Interviewer: How does a nanobody grip a site where greasy helical side chains lie beside a strand with polar backbone groups? The target is TusB, a subunit of a bacterial sulfurtransferase complex.

Target sequence: MTMANLYLIDRPFADSALGLLKQDGDAEVVLIQDGVYLGNGASLGKAKRVYAVKRDVERRGLGGFVGKSVQLIDYPELVDILFANKVLNFA

Starting nanobody sequence: QVQLVESGGGLVQAGGSLRLSCAASGYTSNFFLAGWFRQAPGKEREGVAAMSDSLGLILYADSVKGRFTISRDKGKNTVYLQMDSLKPEDTATYYCAARASSPGSPQYAQWGQGTQVTVSS

Modelled complex:
């Protein structure tokens, strides 16, 4: 697989992203801001990798809510990921 | 076709200042994320500074904190790097990178071709 799509998701466009994720078995996902409410994993299909911004999770009190497979990242790591990948922006 | 064009590089004595500019042609929307990177010969490219109004973030590499300032001109899709108190170790090719605020389309970040900064002792 040469290039997976990375879906950057916040709440305003989340429904559009979720529709596409069901068709994309190689997808990677980054949840930001209110998008972190999707972090229980049920609606994200078979995404190969799910990140959530740690501060967005903590500010919403979701520390125990996100799935165990969701990797929490800080802002420097978010910036690196966004510059290194093919991104579909739903934020 | 979107292009990023860096300018403002050059030769400067240690302790001096330069201001780099990065202008986008073909962009019709604001930058979602913009950043400056640098690469010296024989080294990996490293992040220098990044900003996003949408994410509420401004970041600097530890090696440049307090000396470099990233900023942008609202409405003109131009990003700046003010570099003060320059050191010989800041010598590198500096690259601008940016992502537009275009929802729903798969895109890589756009990268400029680079501008040389040389700091003499």
């Amino acid at each position: 697989m040469t290039m997976a799509n990375l879906y950057l998701i916040d709440r305003p466009f989340a429904d559009s992203a979720l529709g596409l994720l069901k068709q994309d078995g190689d997808a990677e996902v980054v949840l930001i801001q209110d998008g972190v409410y999707l972090g229980n994993g049920a609606s994200l299909g078979k995404a190969k990798r799910v990140y959530a911004v740690k501060r967005d999770v903590e500010r919403r009190g979701l520390g125990g809510f996100v799935g165990k497979s969701v990797q929490l990242i800080d802002y420097p790591e978010l910036v690196d990921i966004l510059f290194a990948n093919k991104v579909l922006n739903f934020a | 076709q979107v292009q990023l064009v860096e300018s403002g590089g050059g030769l400067v004595q240690a302790g001096g200042s330069l201001r780099l500019s990065c202008a986008a042609s073909g962009y019709t929307s604001n930058f979602f994320l913009a950043g400056w990177f640098r690469q010296a010969p024989g080294k990996e490219r490293e992040g220098v500074a990044a900003m996003s109004d949408s994410l509420g973030l401004i970041l600097y590499a530890d090696s440049v904190k307090g000396r470099f300032t990233i900023s942008r001109d609202k409405g003109k899709n131009t990003v700046y790097l003010q570099m003060d108190s320059l050191k010989p170790e800041d010598t590198a090719t500096y690259y601008c990178a940016a992502r537009a605020s275009s929802p729903g389309s798969p895109q890589y970040a756009q990268w400029g071709q680079g501008t040389q900064v040389t700091v003499s002792s």

Designer: It has to cover nonpolar surface while leaving polar groups with partners, using its CDR loops and framework. Numbering here is sequential along each chain. Every structure and change in binding is a computed estimate, untested by experiment.

Interviewer: Would the binder be expected to bind better or worse after L57W+S105L+P106I?

Designer: Worse, apparently. Originally, CDR2's Leu57 rests on target Tyr75, while in CDR3, Ser105 grazes target Val87 and Pro106 lies against Lys86 and Leu88. The mutant has no reliable pose, and no single mutation can be blamed. We keep the starting design.

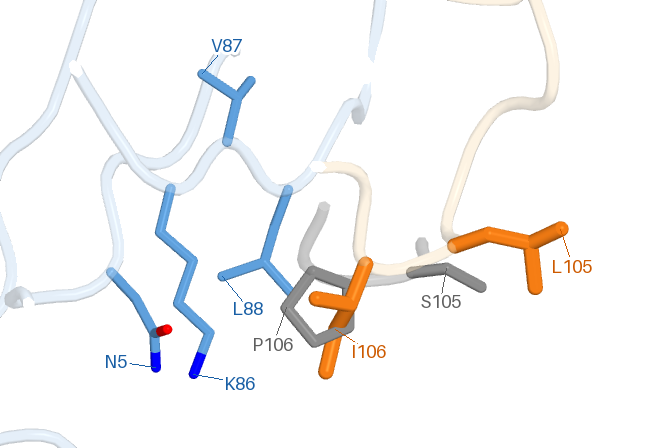
P106I and S105L near target Lys86, Val87 and Leu88, with old side chains gray, new ones orange and target residues blue. The close-ups each come from a single predicted structure, whose polar contacts are dashed; the text counts only contacts that most of the models share.

Interviewer: Identify the predicted impact of A97Y on binding strength.

Designer: It decreases, so we drop this mutation. Ala97 in CDR3 sits against target Phe83, and with tyrosine the model finds no convincing placement. There is probably too little room for another ring.

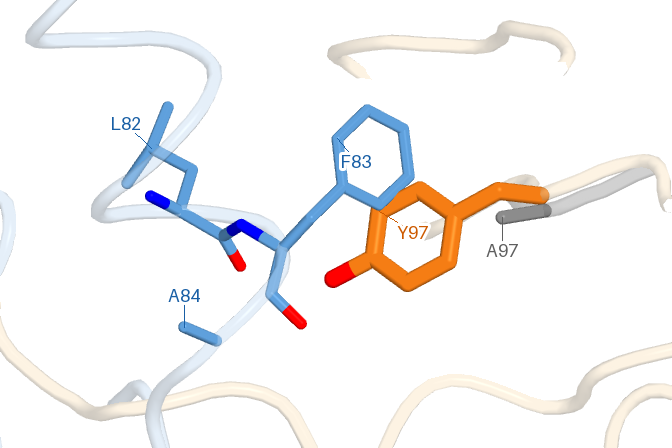
A97Y laid onto the earlier design's pose, near target Leu82, Phe83 and Ala84.

Interviewer: Does R99L reduce the modelled affinity?

Designer: No, it seems to increase greatly, making this the best design so far. Arg99 in CDR3 hydrogen-bonds to the backbone of target Leu82 and leans on Val87. Leucine keeps only the Val87 contact, and binder Tyr108 loses target Asn85. Presumably, holding a charge against this greasy patch costs more than the hydrogen bond repays.

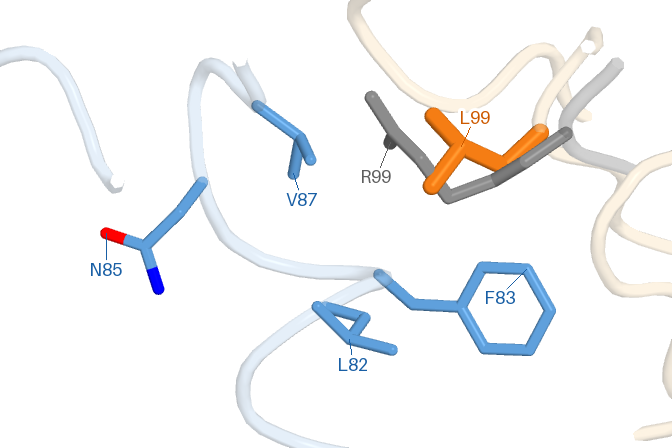
R99L beside target Leu82, Phe83, Asn85 and Val87.

Interviewer: Is the L33Y mutant predicted to be stronger or weaker than the best design so far?

Designer: Much weaker, so leucine stays. From CDR1, Leu33 nestles against the target's helical Val79, Leu82 and Phe83. Tyrosine leaves the pose uncertain, perhaps because a rigid ring with a polar tip fits that cluster poorly.

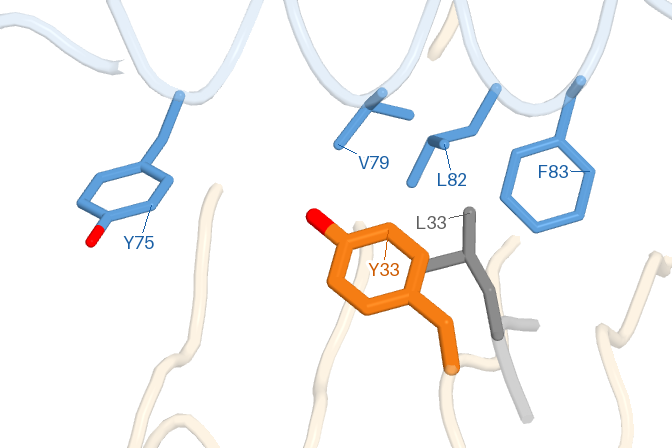
L33Y among target Tyr75, Val79, Leu82 and Phe83.

Interviewer: Should binding be better or worse after L55A?

Designer: Worse, in the prediction, and we keep Leu55. This CDR2 residue only brushes target Ile32, Gln33 and Leu78. Alanine gains a backbone hydrogen bond to Gln33, but that apparently cannot replace even light nonpolar coverage.

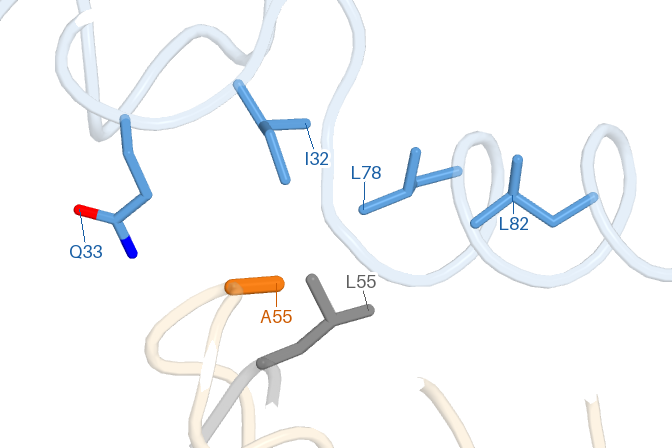
L55A near target Ile32, Gln33, Leu78 and Leu82.

Interviewer: What is the computed impact of L59E?

Designer: Binding strength is essentially unaffected, and the mutation isn't adopted. Either side chain at this CDR2 position lies against target Tyr75 and Pro76, and binder Leu57 gains contact with target Val79. Glutamate may pack with its carbon stem while its charge stays in water.

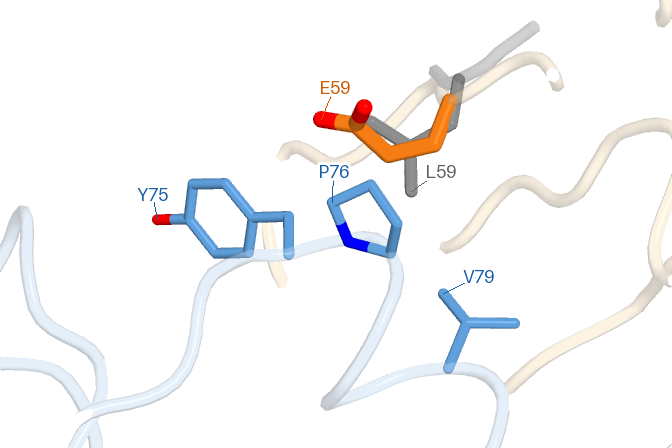
L59E alongside target Tyr75, Pro76 and Val79.

Interviewer: Does G35R+L99S+Y108L lower the predicted affinity?

Designer: Yes, it seems to fall sharply, so we discard this mutant. Beforehand, CDR1's Gly35 just reaches target Phe83, while CDR3's Leu99 covers Val87 and its Tyr108 meets Met3 and Lys86. No dependable pose emerges afterward. Crowding from arginine or lost packing from serine is plausible, but the effects can't be separated.

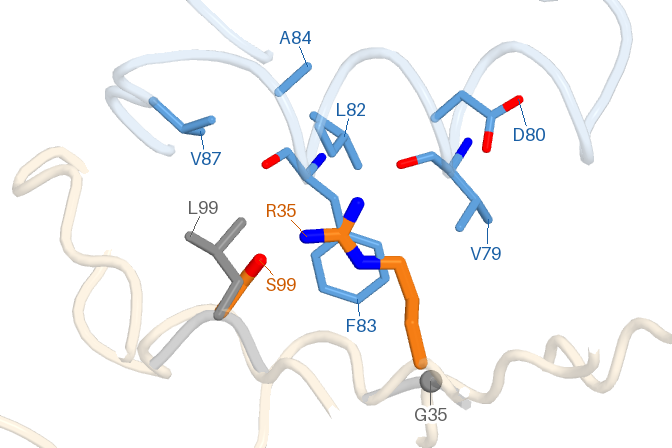
G35R and L99S laid onto the earlier design's pose, near target Val79, Leu82, Phe83 and Val87.

Interviewer: Is F32L expected to give a stronger or weaker binder?

Designer: Stronger, and it becomes the best design so far. Phe32 in CDR1 contacts Leu8 on a target strand. Leucine keeps that contact and adds target Asn89, while binder Leu57 picks up target Val79. The smaller, more flexible side chain may let the surfaces settle together.

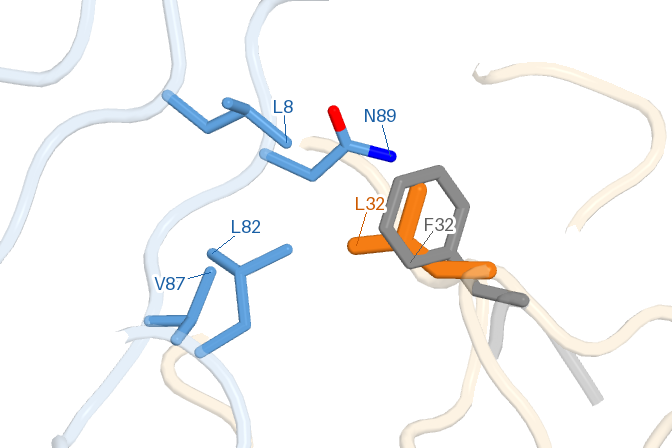
F32L near target Leu8, Leu82, Val87 and Asn89.

Interviewer: Would the modelled binding be better or worse after G35L?

Designer: Far worse, so glycine remains. Leucine turns this CDR1 position's faint touch on target Phe83 into real packing, but the binder's framework Phe37 loses its hold on that same ring. The added bulk seems to displace an existing partner.

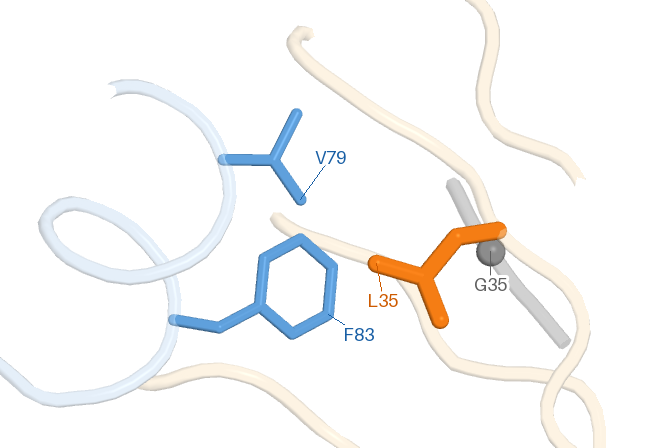
G35L beside target Val79 and Phe83.

Interviewer: Identify the expected impact of P106V.

Designer: Binding strength drops steeply, and we reject it. Like proline, valine lies against target Lys86 and Leu88. Elsewhere, though, binder Leu99 shifts from target Val87 to Phe83, and binder Tyr108 loses target Met3. Proline restricts the backbone, so it may be holding CDR3 in a useful shape.

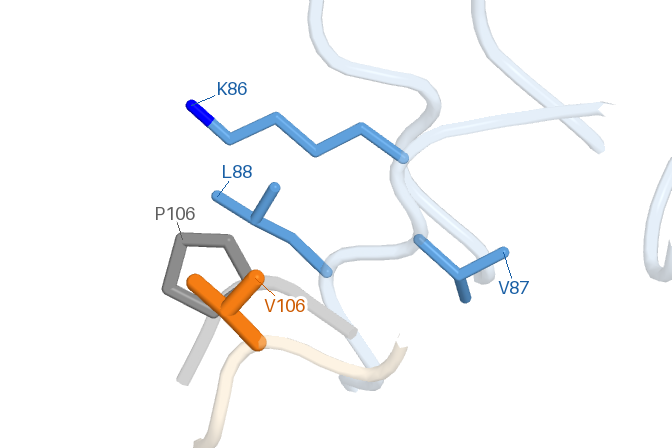
P106V against target Lys86, Val87 and Leu88.

Interviewer: Does P106E reduce the computed affinity?

Designer: Yes, it seems to decrease, and proline stays. Glutamate retains the contacts with target Lys86 and Leu88 and adds a salt bridge to that lysine, while binder Leu99 gains target Phe83. The contacts alone don't explain the loss, though it fits the idea that the loop needs proline's stiffness.

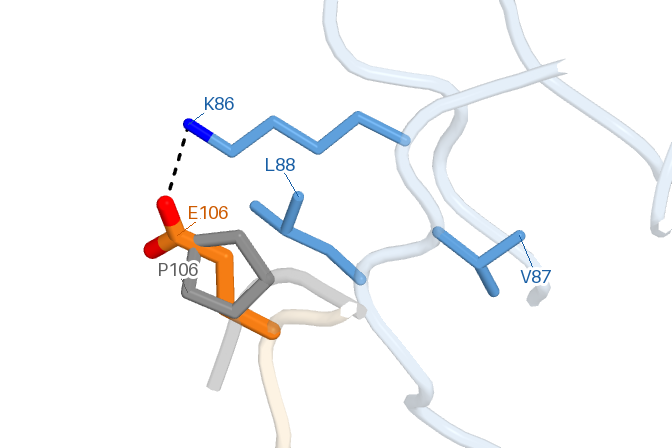
P106E next to target Lys86, Val87 and Leu88.

Interviewer: Is the A109F mutant stronger or weaker in the prediction?

Designer: Much weaker, so it goes no further. Ala109 in CDR3 is another small residue against target Phe83, and phenylalanine leaves the binder without a trustworthy pose. As at binder position 97, a ring probably overfills the space.

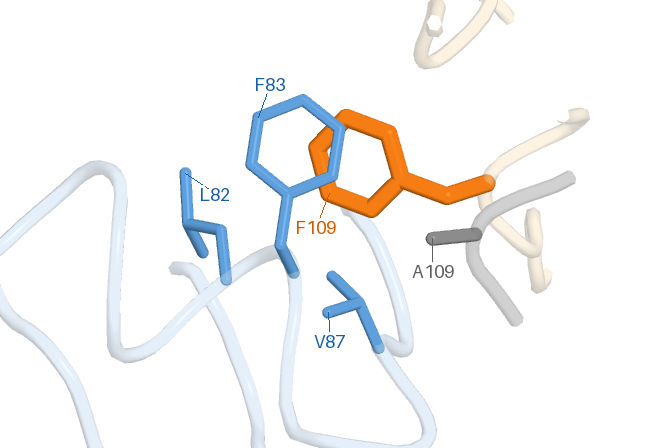
A109F near target Leu82, Phe83 and Val87.

Interviewer: Would you expect better or worse binding after P103H?

Designer: Neither, it should be similar, and we keep Pro103. This CDR3 proline skims target Asn89. Histidine packs against target Phe13 and Asn89 and hydrogen-bonds to the backbone of Ala91, while binder Ser101 gains a backbone hydrogen bond to target Asn89. Lost contact with water or lost rigidity may offset those additions.

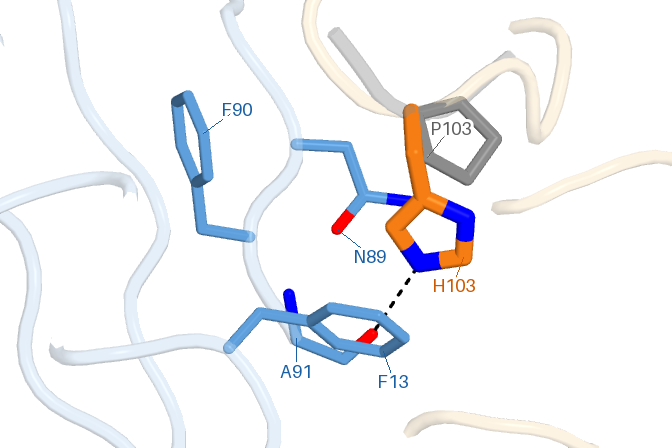
P103H near target Phe13, Asn89, Phe90 and Ala91.

Interviewer: What impact is S54T+S105L+Y108L predicted to have?

Designer: Binding strength increases, and all three mutations enter the best design so far. In CDR2, Ser54 hardly reaches target Gln33, whereas Thr54 makes a backbone hydrogen bond to it. In CDR3, position 105 still only grazes target Val87 and Leu88, and Leu108 keeps tyrosine's contacts with Met3 and Lys86. The hydrogen bond may help, but no mutant isolates it. Both leucines also appear in the earlier unfavorable combinations, so a group's result says little about each member.

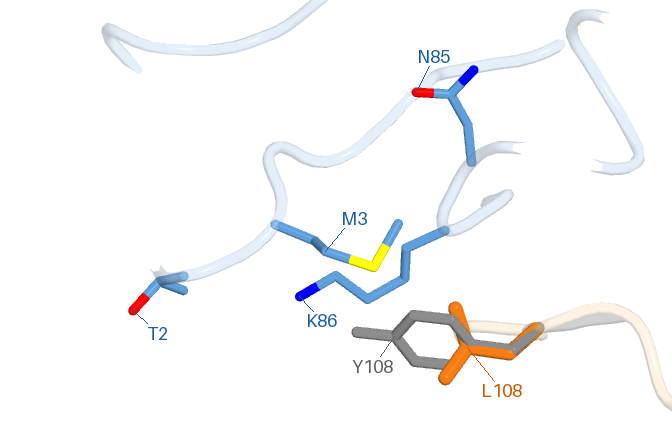
Y108L near target Thr2, Met3, Asn85 and Lys86.

Interviewer: Does L99I reduce the modelled affinity?

Designer: No, it seems steady, and we retain leucine. Binder Leu99 now covers target Leu82 and Val87, whereas isoleucine covers Leu82 and Phe83. Trading one nonpolar neighbor for another appears to be an even exchange.

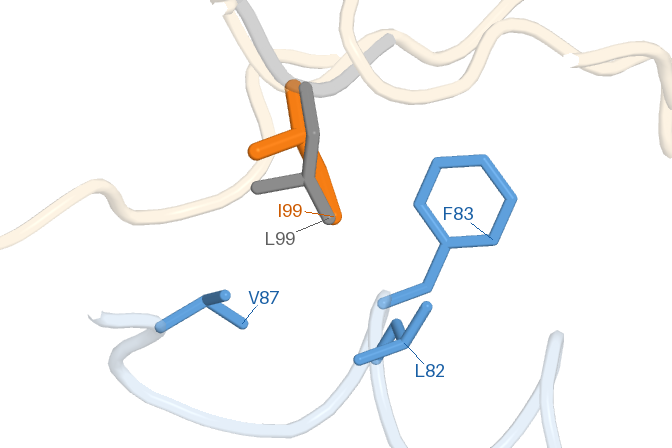
L99I among target Leu82, Phe83 and Val87.

Interviewer: Is the N30S mutant predicted to be stronger or weaker?

Designer: Neither, it is about on par, so Asn30 stays. This CDR1 position makes no lasting contact with the target as either residue, which probably explains the indifference.

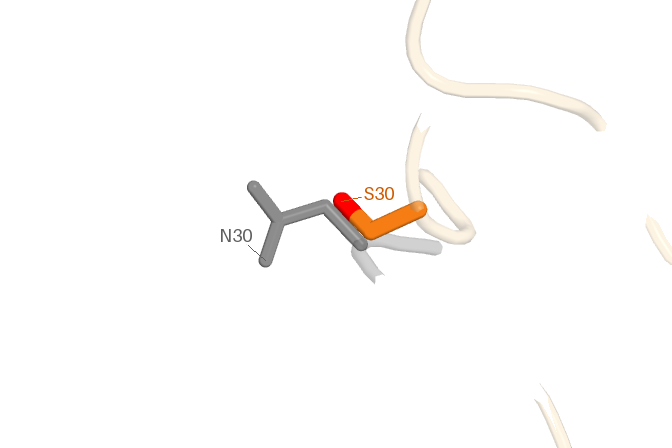
N30S, with no target residue close enough to be drawn.

Interviewer: Would binding be better or worse after A34V+L99I+A100L?

Designer: Neither, it should be similar, and none is carried forward. CDR1 position 34 only brushes target Phe83 as alanine or valine. In CDR3, Ile99 again trades target Val87 for Phe83, and position 100 finds no steady partner before or after. Extra nonpolar bulk seems to earn little where it covers nothing new.

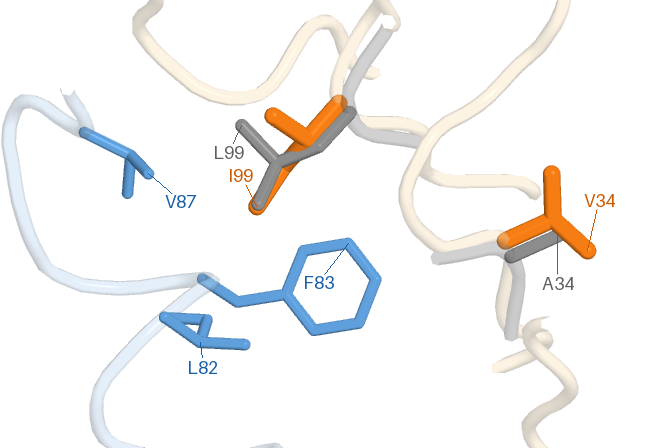
L99I and A34V near target Leu82, Phe83 and Val87.

Interviewer: Identify the computed impact of L99Y.

Designer: Binding strength decreases greatly, so leucine is kept. Tyrosine preserves its contacts with target Leu82 and Val87, adds Phe83, and hydrogen-bonds to the backbone of Leu82 and Asn85. Binder Leu59 also gains target Val79. Those contacts don't account for the drop. Taken with arginine and isoleucine, the result suggests this spot prefers a compact nonpolar side chain to a large one with a polar end.

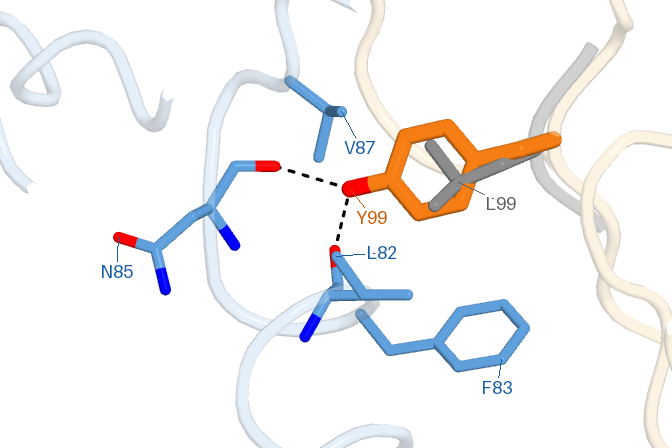
L99Y beside target Leu82, Phe83, Asn85 and Val87.

Interviewer: Does L55S reduce the predicted affinity?

Designer: Yes, it seems to decrease greatly, and Leu55 remains. Here the binder's leucine lightly touches target Leu8, Ile32, Gln33, Tyr75, Leu78 and Leu82. Serine holds no steady contact, and binder Leu57 loses target Val79. Together with the alanine mutant, this suggests that light contacts across a mostly nonpolar surface add up.

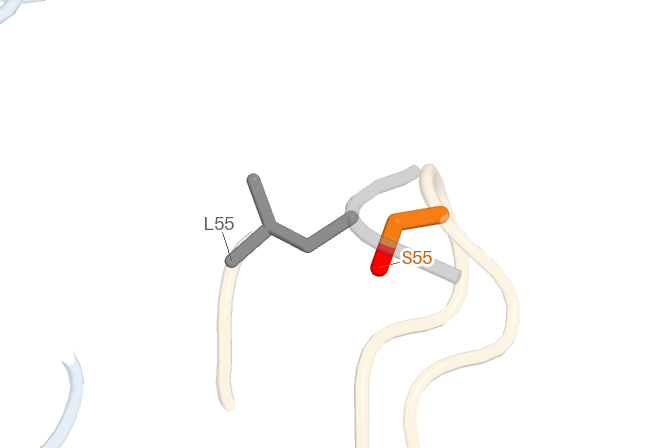
L55S with the old binder laid onto the new pose, and no target residue close enough to be drawn.

Interviewer: Which design comes out best overall?

Designer: The one carrying F32L+S54T+R99L+S105L+Y108L. It is predicted to bind far better than the start, with a confidently modelled interface.

Final sequence: QVQLVESGGGLVQAGGSLRLSCAASGYTSNFLLAGWFRQAPGKEREGVAAMSDTLGLILYADSVKGRFTISRDKGKNTVYLQMDSLKPEDTATYYCAALASSPGLPQLAQWGQGTQVTVSS

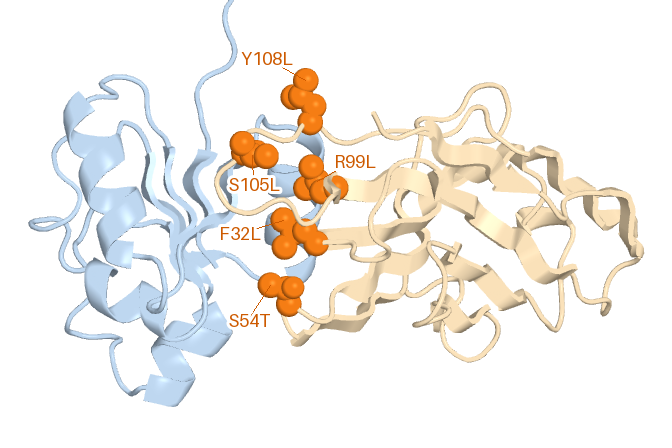
The final complex, with the target pale blue, the binder pale orange and side chains that differ from the start as orange spheres.

Interviewer: So what does this target want from a binder?

Designer: The predictions favor closely fitted nonpolar side chains over the target's helical Val79, Leu82 and Phe83. Binder Leu33 spans that patch, with Phe37, Ala97 and Ala109 also meeting Phe83 and Gly35 apparently leaving room. Binder position 99 suits leucine or isoleucine, and position 32 does better with leucine than phenylalanine against target Leu8. In CDR2, they favor keeping Leu55, while Leu57 covers target Tyr75 and Val79 and position 59 tolerates a charge.

The modelled hydrogen bonds involve the binder's backbone: Thr54 with target Gln33, Gly104 with Asn89, and Gln107 with Val87. Between those last two binder residues, proline is favored at position 106.

The predictions argue against added bulk around target Phe83, arginine or tyrosine at binder position 99, and shrinking binder Leu55. An extra hydrogen bond or salt bridge is not, by itself, a reason to expect tighter binding here.